# An antibody Fv against a bacterial DUF3850 domain

The surface covered by this binder centred on a helix of the target, a bacterial DUF3850 domain-containing protein. It extended to a neighbouring loop and strands, including the end of the chain, and mixed charged side chains with an exposed tryptophan. All structures and binding outcomes described here came from computation, not measurement.

Target sequence: MMTHNLKTLPVYFNRVWELEKQFEIRKNDRGFQTGDKLRLEEWTEKDGYTQRFIECTVKYVLHGFEGLTDGYVALGIEINSCVS

Starting Fv: VH: DVQLQESGPSLVKPSQTLSLTCSVTGDSVYKGIWSWIRKFPGNRLEYMGYVYLNDYTHYNPSLKSRISITRDTSKNQYYLDLNSVTTEDTATYYCANTTRGYWGQGTLVTVSA VL: DIVLTQSPATLSVTPGNSVSLSCRASQSIYDNLHWYQQKSHESPRLLIKFATTRMSGIPSRFSGSGSGTDFTLSINSVETEDFGMYFCQQLRTGPKTFGGGTKLEIK

The predicted pose of the binder on its target:
Amino acid sequence: MMTHNLKTLPVYFNRVWELEKQFEIRKNDRGFQTGDKLRLEEWTEKDGYTQRFIECTVKYVLHGFEGLTDGYVALGIEINSCVS
Amino acid sequence: DVQLQESGPSLVKPSQTLSLTCSVTGDSVYKGIWSWIRKFPGNRLEYMGYVYLNDYTHYNPSLKSRISITRDTSKNQYYLDLNSVTTEDTATYYCANTTRGYWGQGTLVTVSA
Amino acid sequence: DIVLTQSPATLSVTPGNSVSLSCRASQSIYDNLHWYQQKSHESPRLLIKFATTRMSGIPSRFSGSGSGTDFTLSINSVETEDFGMYFCQQLRTGPKTFGGGTKLEIK
């Protein structure tokens, strides 16, 4: 089980927090697998990290799908906890 | 579908604690943002706070010394406790999950001696 | 706290005409704004979430626009059932504050 720290822009971060967005689309540069943990860290180019984060479990990995750019995956996620 | 229902006293004396219950059917309080909101005479809405996953809470700073929001996932309920009330706390109290558009019908609480 | 300023406080309109309601935030909230309608003796009704997304069952004459600090709710061809209070709410950070409201009334 691996934990992946991912920068997340406030627009998308808040949608995950509100349970509106239950997936992530990311470059598969880390070898994401079902059961892995994600730590979504709210971050902006201007201000850096805001110290808010969401912890999720990867429930599903979609790869090789025609609608995704090569090397990208869609991750189905389930929120486990959050800290602000 | 999803229903939220406030319950509790309609009259509370000054200096006492106002305690309300929100009963939720059709969805689980285990996840999501479960809020308390009140409307004062004159149509002003005040966001009081919420309880979230892992019992994380966020309170309006204007109420932070007096407010507690808790939940009981086994009963699928969440609660408001507001301490040391005054007549300024007279309002209609709503439980809500605002991003999902779920609101209770509201309950008027009057604080009077 | 993020302050939301709604204007005008009261907007009088003849049914059939179109109106725009303003909500301004004291700092950027990106698109983290909800619009509500509240009629007398009813709970608030979520019209638009995240600035532009109309909720299911809300008539297409309602639309939301804006981002950052300036937001608009538009009602094209106002109908008699549209009169009442309208509130904006921010959900970016801190308490999820409401604006002071705009009363939409018959002219």

Heavy-chain residues are prefixed H: and light-chain residues L:, numbered sequentially along each chain rather than by an antibody scheme. Residues without a prefix belong to the target. Each step was compared with the template, the best design up to that point.

## The chain end and the helix charges

Step 1 changed H:Tyr56 to Phe in CDR-H2 and L:Asp31 to Val in CDR-L1. Predicted affinity went down sharply, and the template was kept. The tyrosine had rested on Trp17 and Cys82 and hydrogen-bonded to Ser84, while the aspartate had formed a salt bridge with Arg15. Neither new side chain could supply those polar bonds, but the variant could not be placed reliably, and the two effects were inseparable.

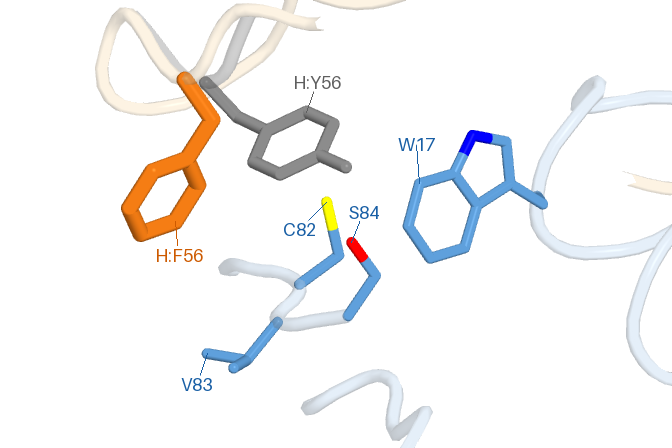
H:Tyr56 to Phe, laid onto the earlier pose near Trp17, Cys82 and Ser84, with the old side chain gray, the new one orange and target residues blue. Only one of the repeated predictions is pictured each time, with dashes for its possible hydrogen bonds; some don't hold up in repeat predictions, and the text doesn't count them.

Step 2 changed L:Lys96 to Leu in CDR-L3. According to the prediction, this made the binder far worse at holding the target, and it was dropped. The lysine had paired with Glu18 on the helix. No trustworthy pose emerged, but leucine plausibly left that carboxylate without a countercharge.

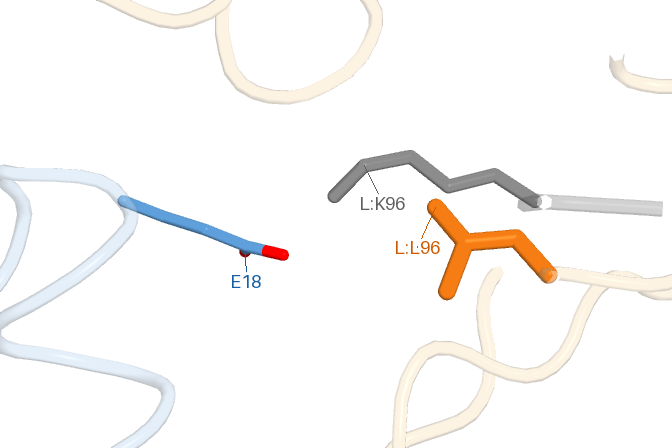
L:Lys96 to Leu beside Glu18.

## The strands flanking the helix

Step 3 changed H:Leu53 to Ile in CDR-H2 and L:Arg92 to Gln in CDR-L3. For this variant, computed affinity improved, and it became the template. Leucine had lain across Ile79, Asn80 and Ser81, whereas isoleucine touched only Ile79. The arginine had paired with Glu42 but also sat near the positive Arg52; neutral glutamine instead made a backbone hydrogen bond with Arg52. Relief of repulsion may have outweighed the lost salt bridge, although neither replacement was tested alone.

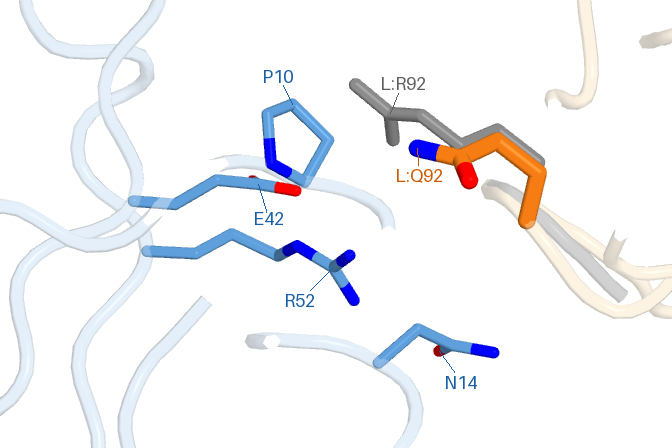
L:Arg92 to Gln among Asn14, Glu42 and Arg52.

Step 4 changed H:Tyr56 to His. Taken alone, this variant was expected to bind about as tightly as the template, which stayed. The smaller ring only grazed Cys82, giving up the Trp17 packing and the Ser84 hydrogen bond. Those tyrosine contacts therefore seemed dispensable, at least with another polar ring in place.

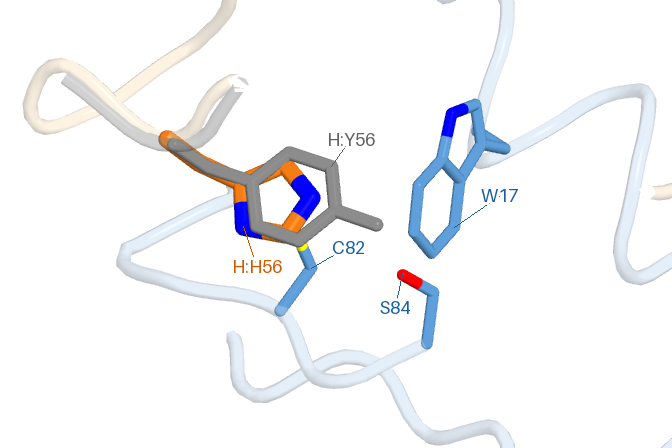
H:Tyr56 to His near Trp17, Cys82 and Ser84.

## The helix face and its aromatic partners

Step 5 changed L:Asn32 to Asp in CDR-L1 and L:Gln92 to Ser. Our model suggested that the pair hardly affected recognition of the target, and neither was kept. Aspartate retained the hydrogen bond to Asn14 but not the packing, and the short serine only brushed Asn14 and Arg52. New contacts from H:Ile53 and H:Asn54 to Ser81 may have compensated.

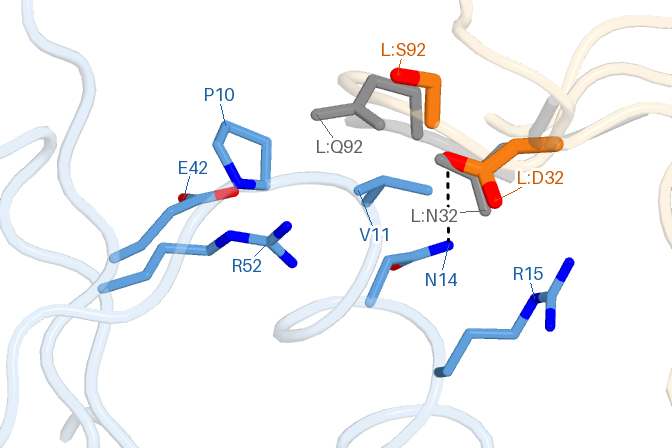
L:Gln92 to Ser and L:Asn32 to Asp around Asn14, Arg15, Glu42 and Arg52.

Step 6 changed L:Phe50 to Leu in CDR-L2 and L:Leu91 to Ile in CDR-L3. This binder was a weaker predicted hit than the template and was set aside. The phenyl ring had spanned Arg15, Glu18 and Glu20, but leucine reached only Glu20. Isoleucine preserved the Glu18 packing and the backbone hydrogen bond with Asn14. Losing the broad ring was the visible difference, though the altered branching at L:91 could also have contributed.

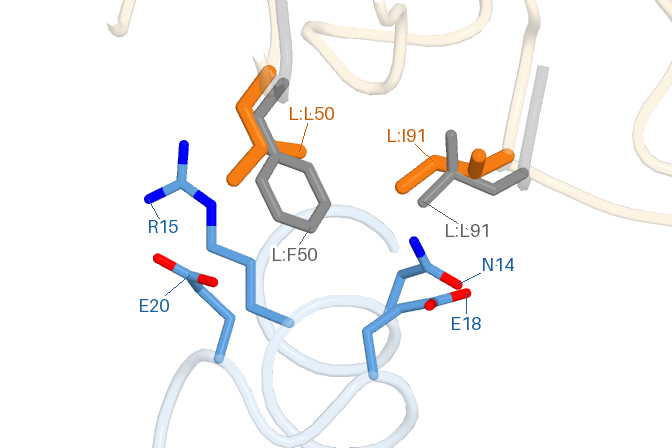
L:Phe50 to Leu and L:Leu91 to Ile against Asn14, Arg15, Glu18 and Glu20.

Step 7 changed H:Tyr52 to Leu and H:Tyr56 to Leu, both in CDR-H2. Predicted affinity fell steeply, no dependable pose was found, and the template stood. Both rings had packed on Trp17 and Cys82, with H:Tyr52 also hydrogen-bonding to the Trp17 backbone and H:Tyr56 to Ser84. Leucines probably could not replace these flat, polar-tipped side chains.

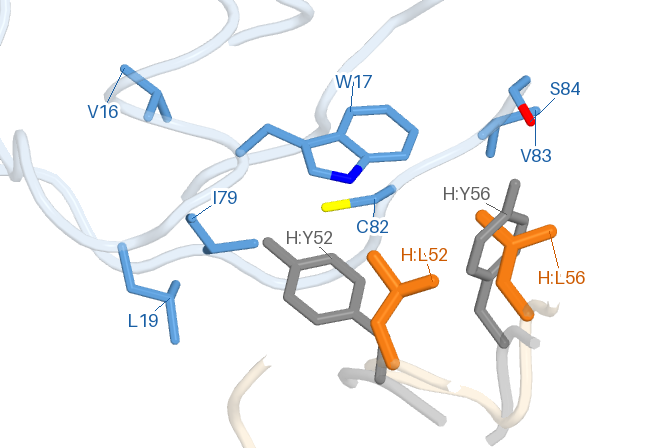
H:Tyr52 to Leu and H:Tyr56 to Leu around Trp17, Cys82 and Ser84.

## Around Asn14 and Glu18

Step 8 changed L:Asn32 to Ala. According to the prediction, this made the binder better at holding the target, and it became the template. Asparagine had packed on and hydrogen-bonded to Asn14, which alanine scarcely reached. Instead, L:Gln92 bonded to Asn14 and L:Asp31 settled against Val11. The H:Tyr50 hydrogen bond and H:Tyr56 packing with Trp17 disappeared, as did the L:Leu91 backbone bond with Asn14. The small side chain may have let its neighbours fit the helix better.

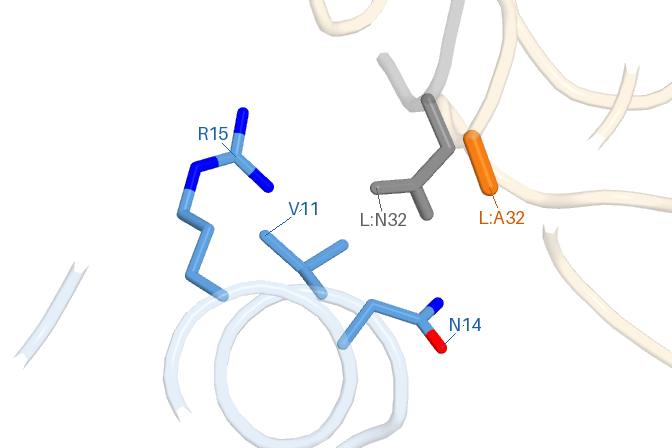
L:Asn32 to Ala near Val11, Asn14 and Arg15.

Step 9 changed H:Ile33 to Pro in CDR-H1. For this variant, modelled affinity held steady, so the template remained. Proline packed on Glu18 as isoleucine had, suggesting that either nonpolar side chain served. H:Lys31 traded its Glu78 salt bridge for contact with Leu19, and L:Phe50 gained contact with Asn14.

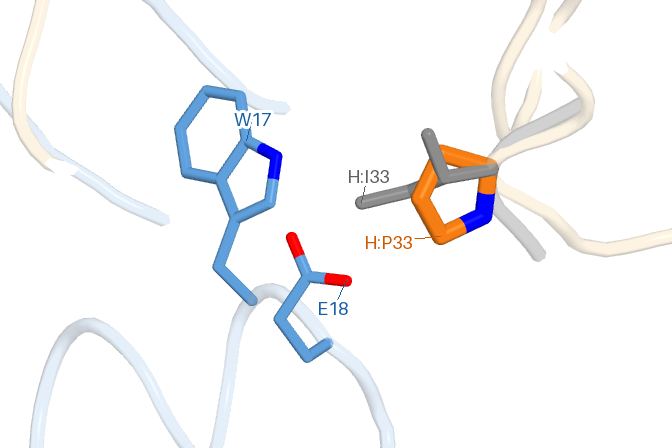
H:Ile33 to Pro beside Trp17 and Glu18.

Step 10 changed L:Leu91 to Val. Taken alone, this variant was expected to bind less tightly than the template and was not kept. Leucine had packed on Glu18, but valine made only glancing contact with it and Asn14, and H:Arg100 lost its salt bridge with Glu20. Valine was probably too short, or branched too near the backbone, to fill the space.

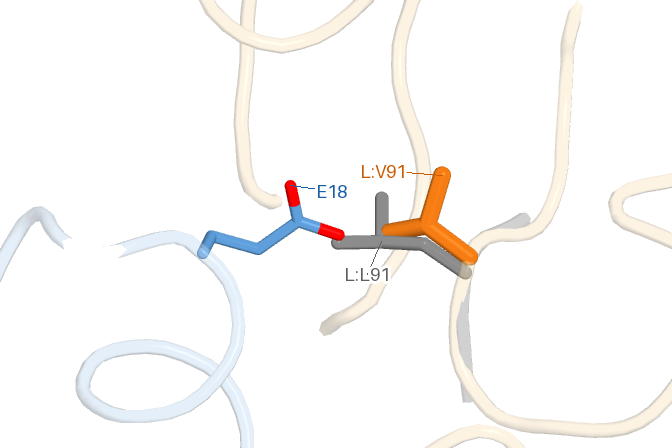
L:Leu91 to Val beside Glu18.

Step 11 changed L:Leu91 to His and L:Gln92 to Leu. Our model suggested that the pair severely hindered recognition, and both were discarded. Histidine kept the Glu18 packing and added hydrogen bonds with Glu18 and, through its backbone, Asn14. Glutamine had bonded with Asn14, Glu42 and Arg52, whereas leucine merely rested on Pro10. Contacts elsewhere shifted in both directions. Losing the polar network seemed the likelier cause, but histidine could not be cleared.

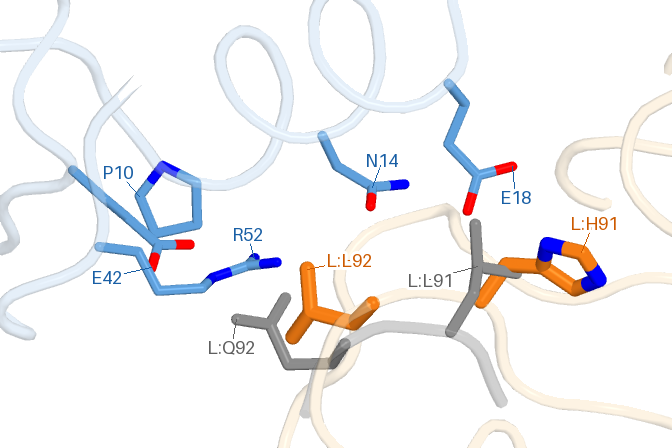
L:Leu91 to His and L:Gln92 to Leu among Pro10, Asn14, Glu18, Glu42 and Arg52.

## The patch from Trp17 to Ser84

Step 12 changed H:Ile33 to Pro and L:Gly94 to Asp in CDR-L3. This binder was a stronger predicted hit and became the template. Proline again packed on Glu18. Glycine had made no lasting contact, but aspartate hydrogen-bonded to Ser84. H:Tyr56 now packed on Ser84 and bonded to its backbone instead, and H:Tyr50 packed on Trp17. Since proline alone had been neutral, the gain probably came from aspartate or the combination. It arose despite losing the salt bridges from H:Arg100 to Glu20 and from L:Lys96 to Glu18, so the latter bridge may not have been the whole explanation for step 2.

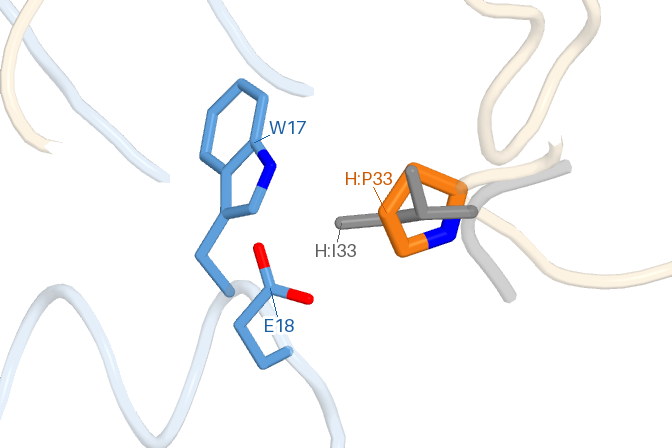
H:Ile33 to Pro next to Trp17 and Glu18.

Step 13 changed H:Pro33 to Ile and H:Tyr52 to Phe. Predicted affinity went down, and the template was retained. Isoleucine packed on Trp17 rather than Glu18, and H:Tyr50 lost its Trp17 contact. Phenylalanine still covered Trp17 and Cys82 but lacked the hydroxyl that had bonded to the Trp17 backbone. That bond plausibly mattered, although the reversal at H:33 confounded the comparison.

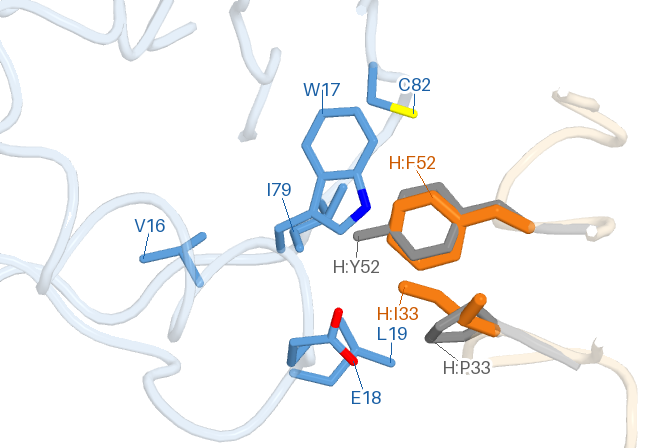
H:Tyr52 to Phe and H:Pro33 to Ile around Trp17, Glu18 and Cys82.

## Arg15 and the neighbouring rings

Step 14 changed L:Asp31 to Leu. According to the prediction, the binder became far worse at holding the target, and the replacement was dropped. Leucine kept the Val11 packing but could not form the Arg15 salt bridge, and L:Lys49 stopped packing on Glu20. The charge appeared to be what counted, consistent with the valine variant in step 1.

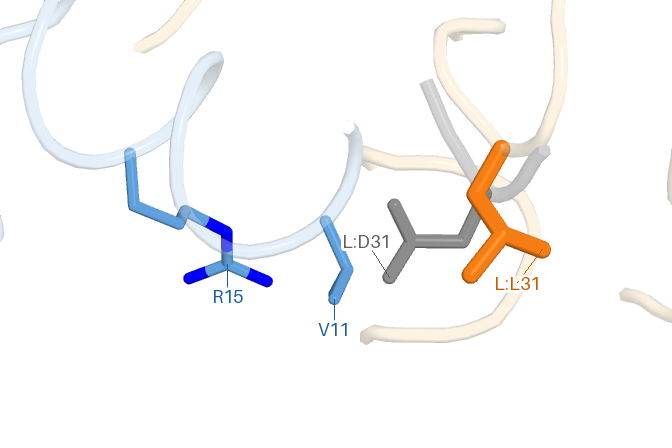
L:Asp31 to Leu beside Val11 and Arg15.

Step 15 changed H:Tyr52 to Asp and L:Phe50 to Glu. For this variant, computed affinity declined drastically, with no credible pose, and the template stayed. The tyrosine had covered Trp17 and Cys82, and the phenylalanine Asn14, Arg15 and Glu18. The carboxylates presumably sacrificed that packing while bringing negative charge near Glu18 and Glu20.

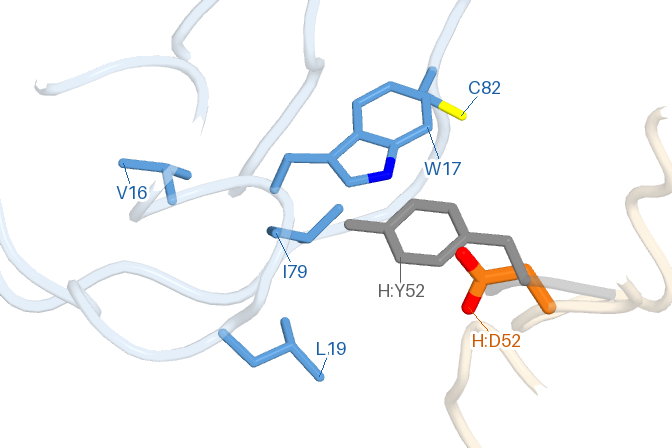
H:Tyr52 to Asp, laid onto the earlier pose near Trp17, Leu19 and Cys82.

## The whole interface

The best design came from step 12. It carried H:Ile33 to Pro, H:Leu53 to Ile, L:Asn32 to Ala, L:Arg92 to Gln and L:Gly94 to Asp. It was predicted to bind far better than the starting Fv, with a confidently modelled interface.

Final Fv: VH: DVQLQESGPSLVKPSQTLSLTCSVTGDSVYKGPWSWIRKFPGNRLEYMGYVYINDYTHYNPSLKSRISITRDTSKNQYYLDLNSVTTEDTATYYCANTTRGYWGQGTLVTVSA VL: DIVLTQSPATLSVTPGNSVSLSCRASQSIYDALHWYQQKSHESPRLLIKFATTRMSGIPSRFSGSGSGTDFTLSINSVETEDFGMYFCQQLQTDPKTFGGGTKLEIK

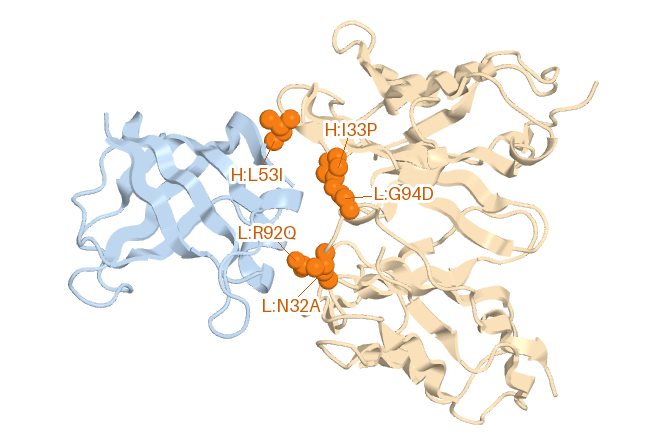
The final complex, with the target pale blue, the binder pale orange and side chains that differ from the start as orange spheres.

The predictions favored a binder that matched the helix in both charge and shape. The clearest support was for aspartate at L:31 opposite Arg15, lysine at L:96, leucine at L:91 against Glu18 and a small alanine at L:32 beside Asn14. Paired replacements pointed, less certainly, to tyrosine at H:52 on Trp17 and Cys82, phenylalanine at L:50 across the helix, a neutral polar residue at L:92 near Glu42 and Arg52, and aspartate at L:94 reaching Ser84. H:33 accepted isoleucine or proline, and H:56 tyrosine or histidine.

The predictions disfavored hydrophobic replacements at L:31 and L:96, a shortened side chain at L:91, and variants that exchanged the rings at H:52 or L:50 for aliphatic or acidic residues.